# Designing a minibinder against a response regulator

The target is a response regulator, or possibly one domain of it, from the Alteromonas/Salinimonas group.

Target sequence: MSFTVLVCDDSAIARKMAIRSLPAALQNNVVQAADGQQALSILSAQRIDLLLLDLTMPVLDGVGVLESIRQHMHEVFVLVISGDIQPHMQQKIRQFNVLGFLPKPVCTTRMSYTLSQYGLY

Starting binder: MSAEERILEGIRRLPEELARFYEQLIEMLVRRLARGASGESREVIARYAEPLARVLGISLSPEEIAAAFLREYRRSGLSPREFAEAFVAAARR

A model of the two together, with the target as the first chain:
Amino acid sequence: MSFTVLVCDDSAIARKMAIRSLPAALQNNVVQAADGQQALSILSAQRIDLLLLDLTMPVLDGVGVLESIRQHMHEVFVLVISGDIQPHMQQKIRQFNVLGFLPKPVCTTRMSYTLSQYGLY
Amino acid sequence: MSAEERILEGIRRLPEELARFYEQLIEMLVRRLARGASGESREVIARYAEPLARVLGISLSPEEIAAAFLREYRRSGLSPREFAEAFVAAARR
Repeated sequence: MSFTVLVCDDSAIARKMAIRSLPAALQNNVVQAADGQQALSILSAQRIDLLLLDLTMPVLDGVGVLESIRQHMHEVFVLVISGDIQPHMQQKIRQFNVLGFLPKPVCTTRMSYTLSQYGLY
Repeated sequence: MSAEERILEGIRRLPEELARFYEQLIEMLVRRLARGASGESREVIARYAEPLARVLGISLSPEEIAAAFLREYRRSGLSPREFAEAFVAAARR
């Protein structure tokens, strides 16, 4: 019935910007995590439909989150958000079932276009 | 055209780089629907069939798309993963 988004980034400003970039209909049901470990705890405790995942974080980074999602077979769609992603990291991320990536800064136009391509908006 | 043929044509028009996403939606849709839990069907359709309905742009409802996939899955004798991969591959021929 509801579509729940988890935003995982160690920057509070980045999380706020990512939330604001979402279509308005999706902004009402958002959960936040400040690191990968918090994100995994949330994924284990409740249904999350879409994870907006930063790669560079303390405690457990974004690649560590992706490894755990695959290992535990979590049913969640993942969209990676990154400020500086090189080709070899993009190839590494493709080994996981991610929708794709968005470069920082995240804007409404790019977010909406990406989500619409996947039928999530 | 049959519902299945409409779905195949719709998938053919979608970006090829998103094929793994469509496979994931189809796999989970048939896996969850084949378990037969009556209380889960609406949630499963909303999670996996509604995105397909939106991207395909065809005149089928999410319920009709789900029914078509389940019917074809049951005829196939394949696992959900094998079925999804085969269905998307068939659309690409």

Every structure and outcome here is a computed prediction, not a laboratory measurement.

## 1. Phe21His

Problem: Predicted gain, loss or no change from Phe21His in the binder's second helix?

Solution: A gain. Binder Phe21 nestles against target Phe77, Leu99 and Tyr118. Histidine keeps those contacts and adds a hydrogen bond to the Tyr118 backbone, which phenylalanine's ring cannot make. That bond probably explains the benefit. This mutant becomes the working design.

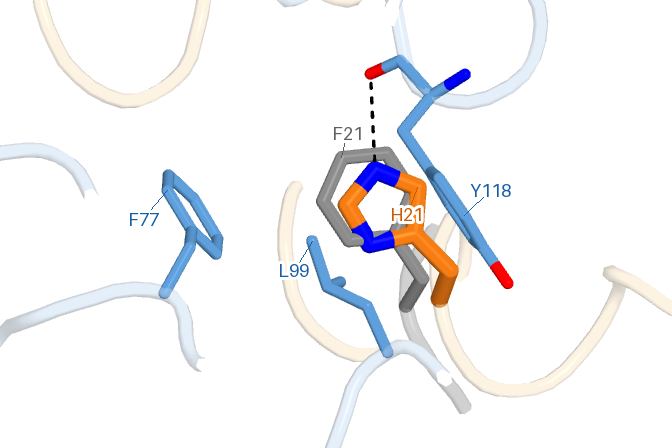
Phe21His beside target Phe77, Leu99 and Tyr118, with the old side chain gray, the new one orange and target residues blue. Throughout, dashed lines are the polar contacts of just the one model drawn; the text follows the consensus of the predictions, so the two can differ.

## 2. Pro51Asp

Problem: Suppose Pro51Asp were introduced into the binder's third helix. What would happen to its binding?

Solution: It would probably weaken greatly. Binder Pro51 rests against target Gly119 and Leu120, whereas the mutant cannot be placed on the target with confidence. This nonpolar contact may poorly accommodate a charged group that prefers water. Proline stays.

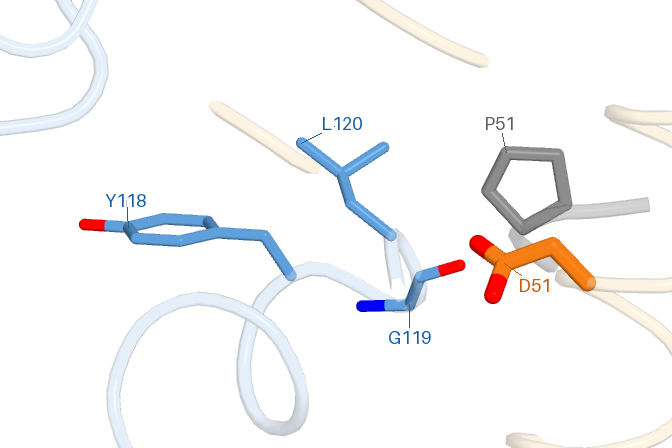
Pro51Asp, overlaid on the earlier design's pose, near target Tyr118, Gly119 and Leu120.

## 3. Met28Phe + Pro51Ile + Leu70Lys

Problem: Can you tell me whether Met28Phe + Pro51Ile + Leu70Lys improves or worsens predicted binding?

Solution: It improves it. In the binder's second helix, Phe28 keeps methionine's contact with target Glu75 and also reaches Phe77. Ile51 offers a nonpolar surface to target Gly119 and Leu120, as proline does. Position 70, in the fourth helix, has no lasting target contact either way.

The pose also shifts. Binder Arg20 gains a hydrogen bond to target Asn97, binder Gln24 meets Phe77, and binder Leu18 leaves Gln117. Binder Arg32 replaces binder Arg47 beside the like-charged target Arg47. Fuller coverage of Phe77 may help, but no single change can take the credit. All three are carried forward.

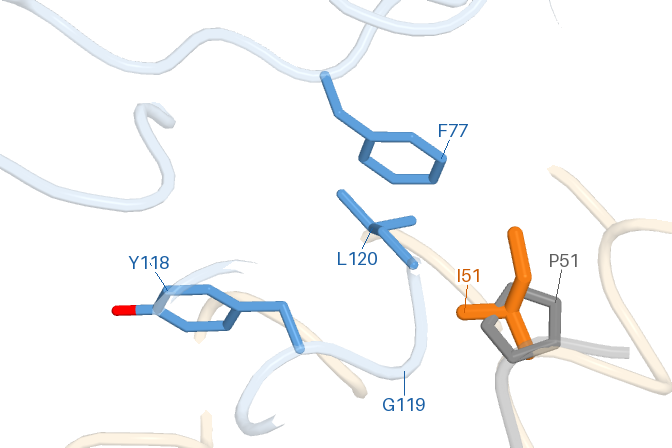
Pro51Ile with target Phe77, Tyr118, Gly119 and Leu120.

## 4. Glu43Arg

Problem: Is a gain, a loss or no change expected from Glu43Arg in the binder's third helix?

Solution: A large loss. Binder Glu43 lies against target Met1, which arginine only grazes. Binder Arg47 also loses its hydrogen bond to the Met1 backbone, so the charge reversal may unsettle the hold on this end of the target. Glutamate stays.

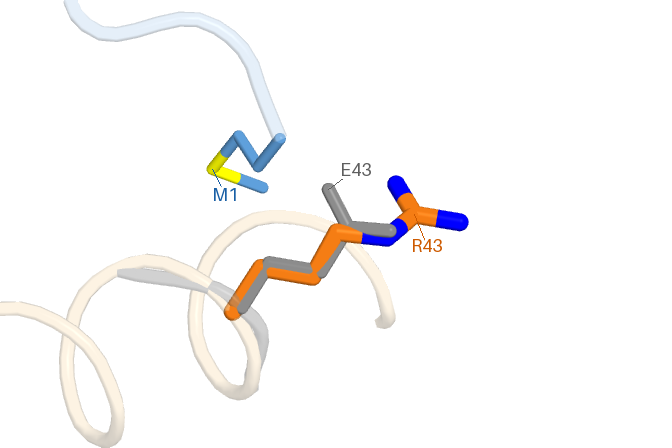
Glu43Arg beside target Met1.

## 5. Glu4Arg

Problem: Suppose the binder's first helix carried Glu4Arg. What would happen to binding?

Solution: It would likely improve. Neither side chain makes steady contact with the target, and the only new feature brings binder Arg47 near target Arg47, a pairing of like charges. The contacts do not explain the gain. Arg4 joins the working design.

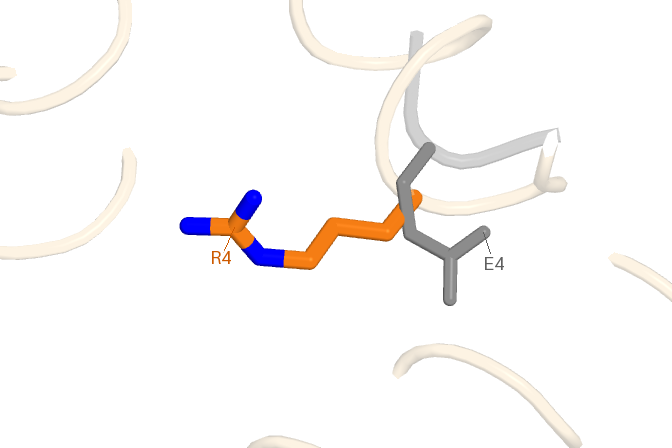
Glu4Arg, with no target residue close enough to be drawn.

## 6. Tyr22Met + Val44Arg

Problem: Does Tyr22Met + Val44Arg improve or worsen predicted binding?

Solution: It improves it. Position 22, in the binder's second helix, has no persistent target contact before or after. In the third helix, Val44 touches target Met1 and Arg47. Arg44 stays against target Arg47, despite their shared charge, and forms a salt bridge with Glu75.

Meanwhile, binder Arg31 loses its bridge to Glu75, binder Tyr48 loses a hydrogen bond to target Arg47, and binder Arg32 moves away from that arginine. The new bridge plausibly helps, though neither change is tested alone. Both are kept.

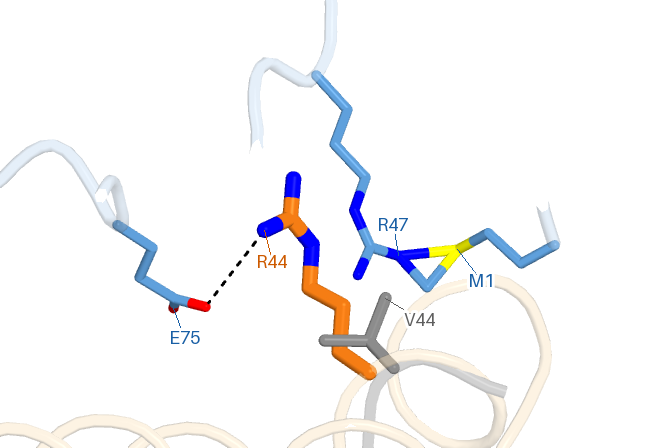
Val44Arg with target Met1, Arg47 and Glu75.

## 7. His21Trp

Problem: Predicted gain, loss or no change from His21Trp?

Solution: A loss. Tryptophan still touches target Phe77, Leu99 and Tyr118 but gives up histidine's hydrogen bond to the Tyr118 backbone. Binder Leu25 also loses Phe77, although binder Glu17 gains a hydrogen bond to Tyr118. Both phenylalanine and tryptophan lack the backbone bond and fare worse than histidine, suggesting that it matters more than ring size. His21 stays.

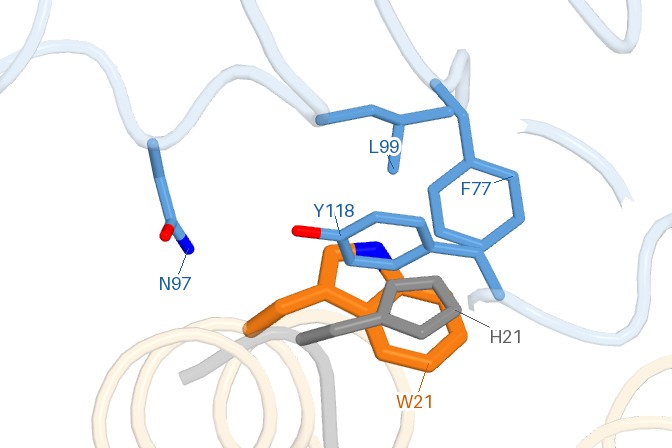
His21Trp with target Phe77, Asn97, Leu99 and Tyr118.

## 8. Leu18Ala + Glu40Arg + Arg54Gln

Problem: Suppose Leu18Ala + Glu40Arg + Arg54Gln were introduced. How would binding respond?

Solution: It would probably weaken greatly. In the binder's second helix, Leu18 leans on target Tyr118, which the shorter alanine scarcely reaches. In the third, Arg40 loses glutamate's faint contact with target Arg47, and Gln54 touches Gly119 without arginine's hydrogen bond to its backbone.

Binder Leu25 also leaves Phe77, while binder Arg44 gains a salt bridge with target Asp49. A looser hold around Tyr118 and Gly119 is a plausible cause, but the effects cannot be separated. None of the changes is kept.

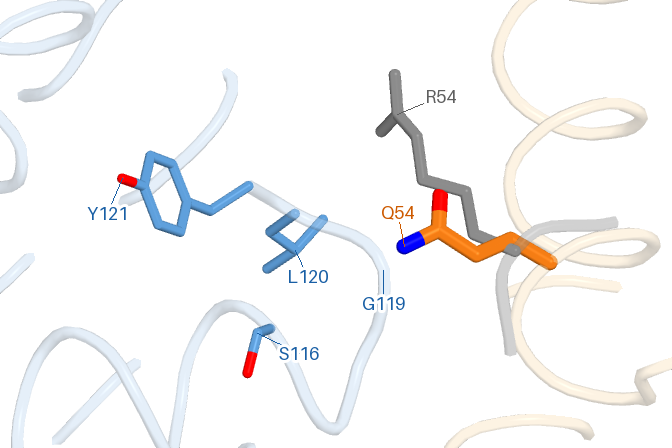
Arg54Gln with target Ser116, Gly119, Leu120 and Tyr121.

## 9. Leu18Gly + Leu25Arg + Arg47Gln

Problem: Can you tell whether Leu18Gly + Leu25Arg + Arg47Gln in the binder helps or harms predicted binding?

Solution: It harms it greatly. Gly18 has no side chain to meet target Tyr118. Arg25, also in the second helix, keeps leucine's Phe77 contact and bonds to the Tyr118 backbone. Binder His21 loses both of those interactions, bonding instead to the target Val98 backbone.

In the third helix, Gln47 touches target Met1 and hydrogen-bonds to target Arg47, but lacks arginine's Met1 backbone bond and Phe3 contact. Binder Arg31 and Ile51 also gain contacts, with target Met73 and Phe77 respectively. Losing Leu18 and rearranging His21 may outweigh these additions, though no cause is isolated. The working design stands.

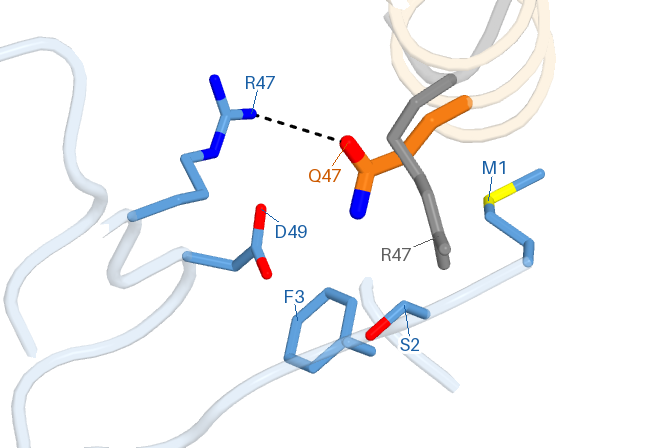
Binder Arg47Gln with target Met1, Ser2, Phe3, Arg47 and Asp49.

## 10. Arg44Lys

Problem: Is Arg44Lys expected to bring a gain, a loss or no change?

Solution: Essentially no change. Lysine still lies against target Arg47, and its salt bridge goes to Asp49 instead of Glu75. Either acidic partner seems to serve a long, positive side chain here. Arg44 is retained.

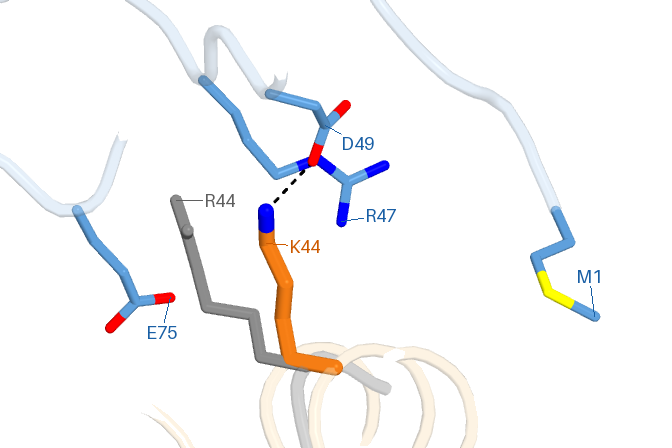
Arg44Lys with target Met1, Arg47, Asp49 and Glu75.

## 11. Glu43Arg

Problem: Suppose Glu43Arg were introduced now that the binder carries Arg4, Met22 and Arg44. What would happen to binding?

Solution: Probably little change at all. Arginine again only brushes target Met1, but unlike in mutant 4, binder Arg47 keeps its Met1 backbone bond. That may account for the difference, and it suggests that this change's cost depends on the surrounding design. Glu43 stays.

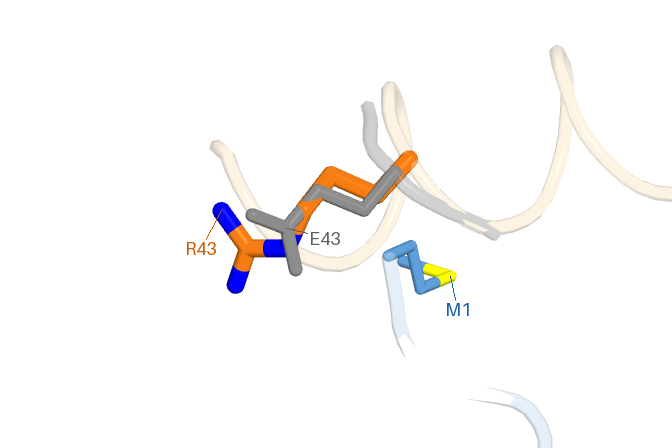
Glu43Arg next to target Met1.

## 12. Phe28Tyr

Problem: Does Phe28Tyr improve or worsen predicted binding?

Solution: Neither; it looks neutral. Binder Phe28 now contacts target Glu75, Val76 and Phe77. Tyrosine keeps the Glu75 and Phe77 contacts and hydrogen-bonds to the backbones of His74 and Val76. Those bonds may only repay the cost of taking its hydroxyl out of water. Phe28 is retained.

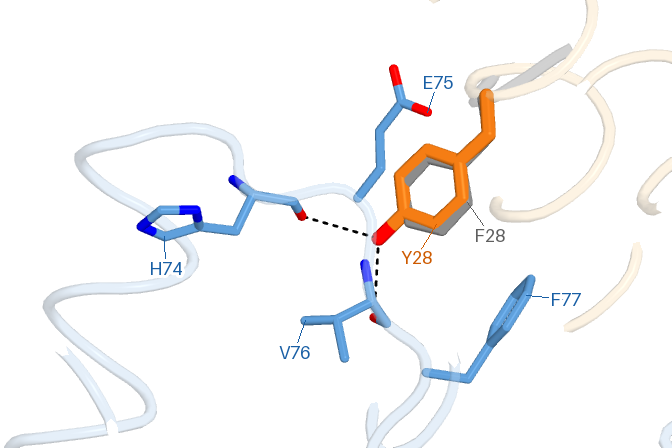
Phe28Tyr with target His74, Glu75, Val76 and Phe77.

## 13. Tyr48Arg

Problem: Predicted gain, loss or no change from Tyr48Arg in the binder's third helix?

Solution: A large loss. Binder Tyr48 hydrogen-bonds to target Glu75 and sits against Phe77. Arginine, despite its complementary charge, hardly meets Glu75 and loses Phe77, while binder Arg32 stops packing against Glu75. The site appears to need tyrosine's combination of ring and hydroxyl, so Tyr48 stays.

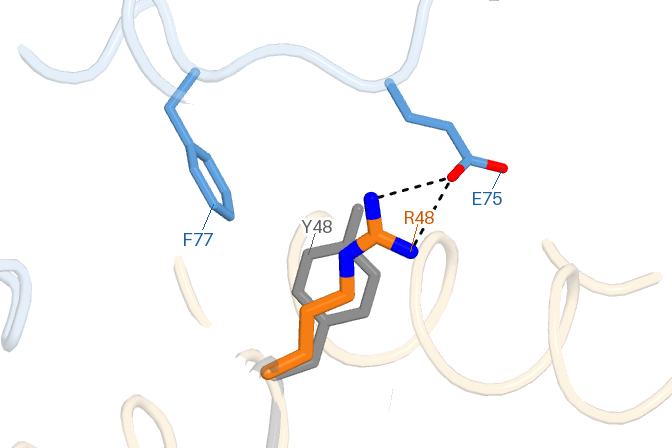
Tyr48Arg with target Glu75 and Phe77.

## 14. Glu43Asp

Problem: Suppose the binder carried Glu43Asp. How would binding respond?

Solution: It would probably be much the same. Aspartate is shorter but preserves both the negative charge and the contact with target Met1, so exact length seems unimportant here. The working design keeps Glu43.

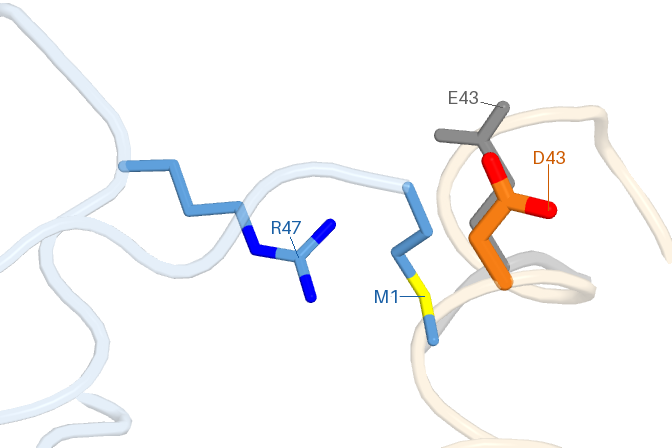
Glu43Asp with target Met1 and Arg47.

## 15. Arg32Lys

Problem: Can you tell whether Arg32Lys, in the binder's second helix, improves or worsens predicted binding?

Solution: Neither. Like arginine, lysine lies along target Glu75 and forms a salt bridge with it. Binder Arg31 additionally bridges to Glu75 and bonds to the target Met73 backbone, without evident benefit. Arg32 stays.

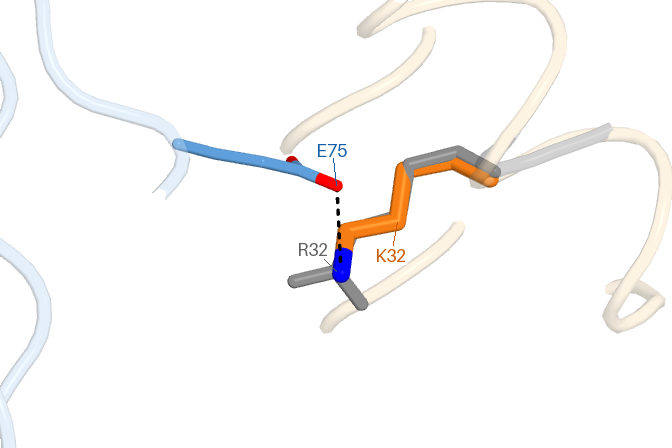
Arg32Lys beside target Glu75.

## 16. Arg32Tyr

Problem: Should we expect a gain, a loss or no change from Arg32Tyr?

Solution: No real change. Tyrosine still touches target Glu75 but trades the salt bridge for a hydrogen bond to target Arg47. Binder Arg44 and Tyr48 also lose their polar links to Glu75, while binder Arg31 bridges to it and engages Met73. This network seems able to swap partners at little cost. Arg32 is retained.

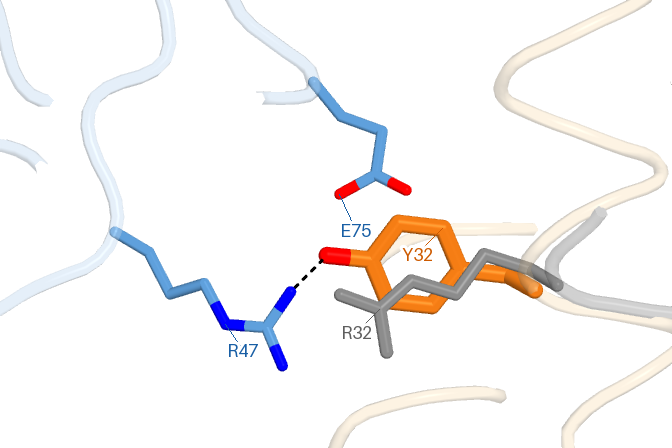
Arg32Tyr with target Arg47 and Glu75.

## 17. Arg31Ala

Problem: Suppose Arg31Ala were introduced into the binder's second helix. What would happen to binding?

Solution: Probably very little. Binder Arg31 only skims target Met73 and Glu75, and alanine makes no steady contact. Binder Phe28 also loses touch with target Val76, so these interactions appear dispensable in this design. The change is not adopted.

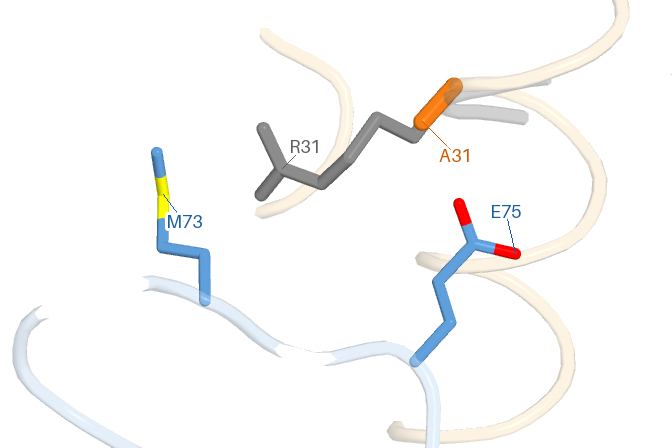
Arg31Ala with target Met73 and Glu75.

## The overall best design

Mutant 6 is the best overall, with a confidently modelled interface and far better predicted binding than the starting binder. It carries Glu4Arg + Phe21His + Tyr22Met + Met28Phe + Val44Arg + Pro51Ile + Leu70Lys.

Final sequence: MSARERILEGIRRLPEELARHMEQLIEFLVRRLARGASGESRERIARYAEILARVLGISLSPEEIAAAFKREYRRSGLSPREFAEAFVAAARR

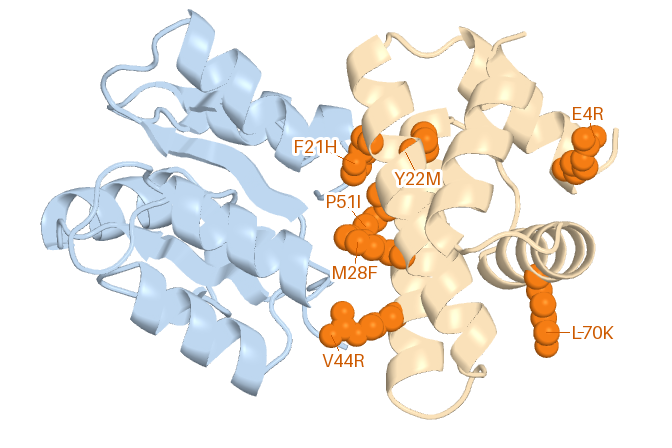
The whole final complex, with the target pale blue, the binder pale orange and side chains that differ from the start as orange spheres.

## What this target wants

The predictions favor a binder whose second and third helices cover target Phe77, on a strand, and Tyr118, on a helix. The clearest preferences are histidine at binder position 21, bonding to the Tyr118 backbone, and tyrosine at 48, linking Phe77 with Glu75. Either phenylalanine or tyrosine suits 28, and nonpolar isoleucine suits 51, against the target's Gly119 and Leu120. Binder Leu18, Leu25, Arg47 and Arg54 look worth preserving, though they are only altered in combinations.

Around target Glu75, the models allow more freedom: arginine or lysine at binder position 44, either of those or tyrosine at 32, and even alanine at 31. Beside target Met1, an acidic residue at binder position 43 is the safer choice, since arginine is tolerated in only one of the two settings tried.

The predictions argue against aspartate at binder position 51, arginine at 48, tryptophan at 21 and, more tentatively, a small residue at 18. They favor preserving the close fit around Phe77 and Tyr118 over adding more polar contacts at its edges.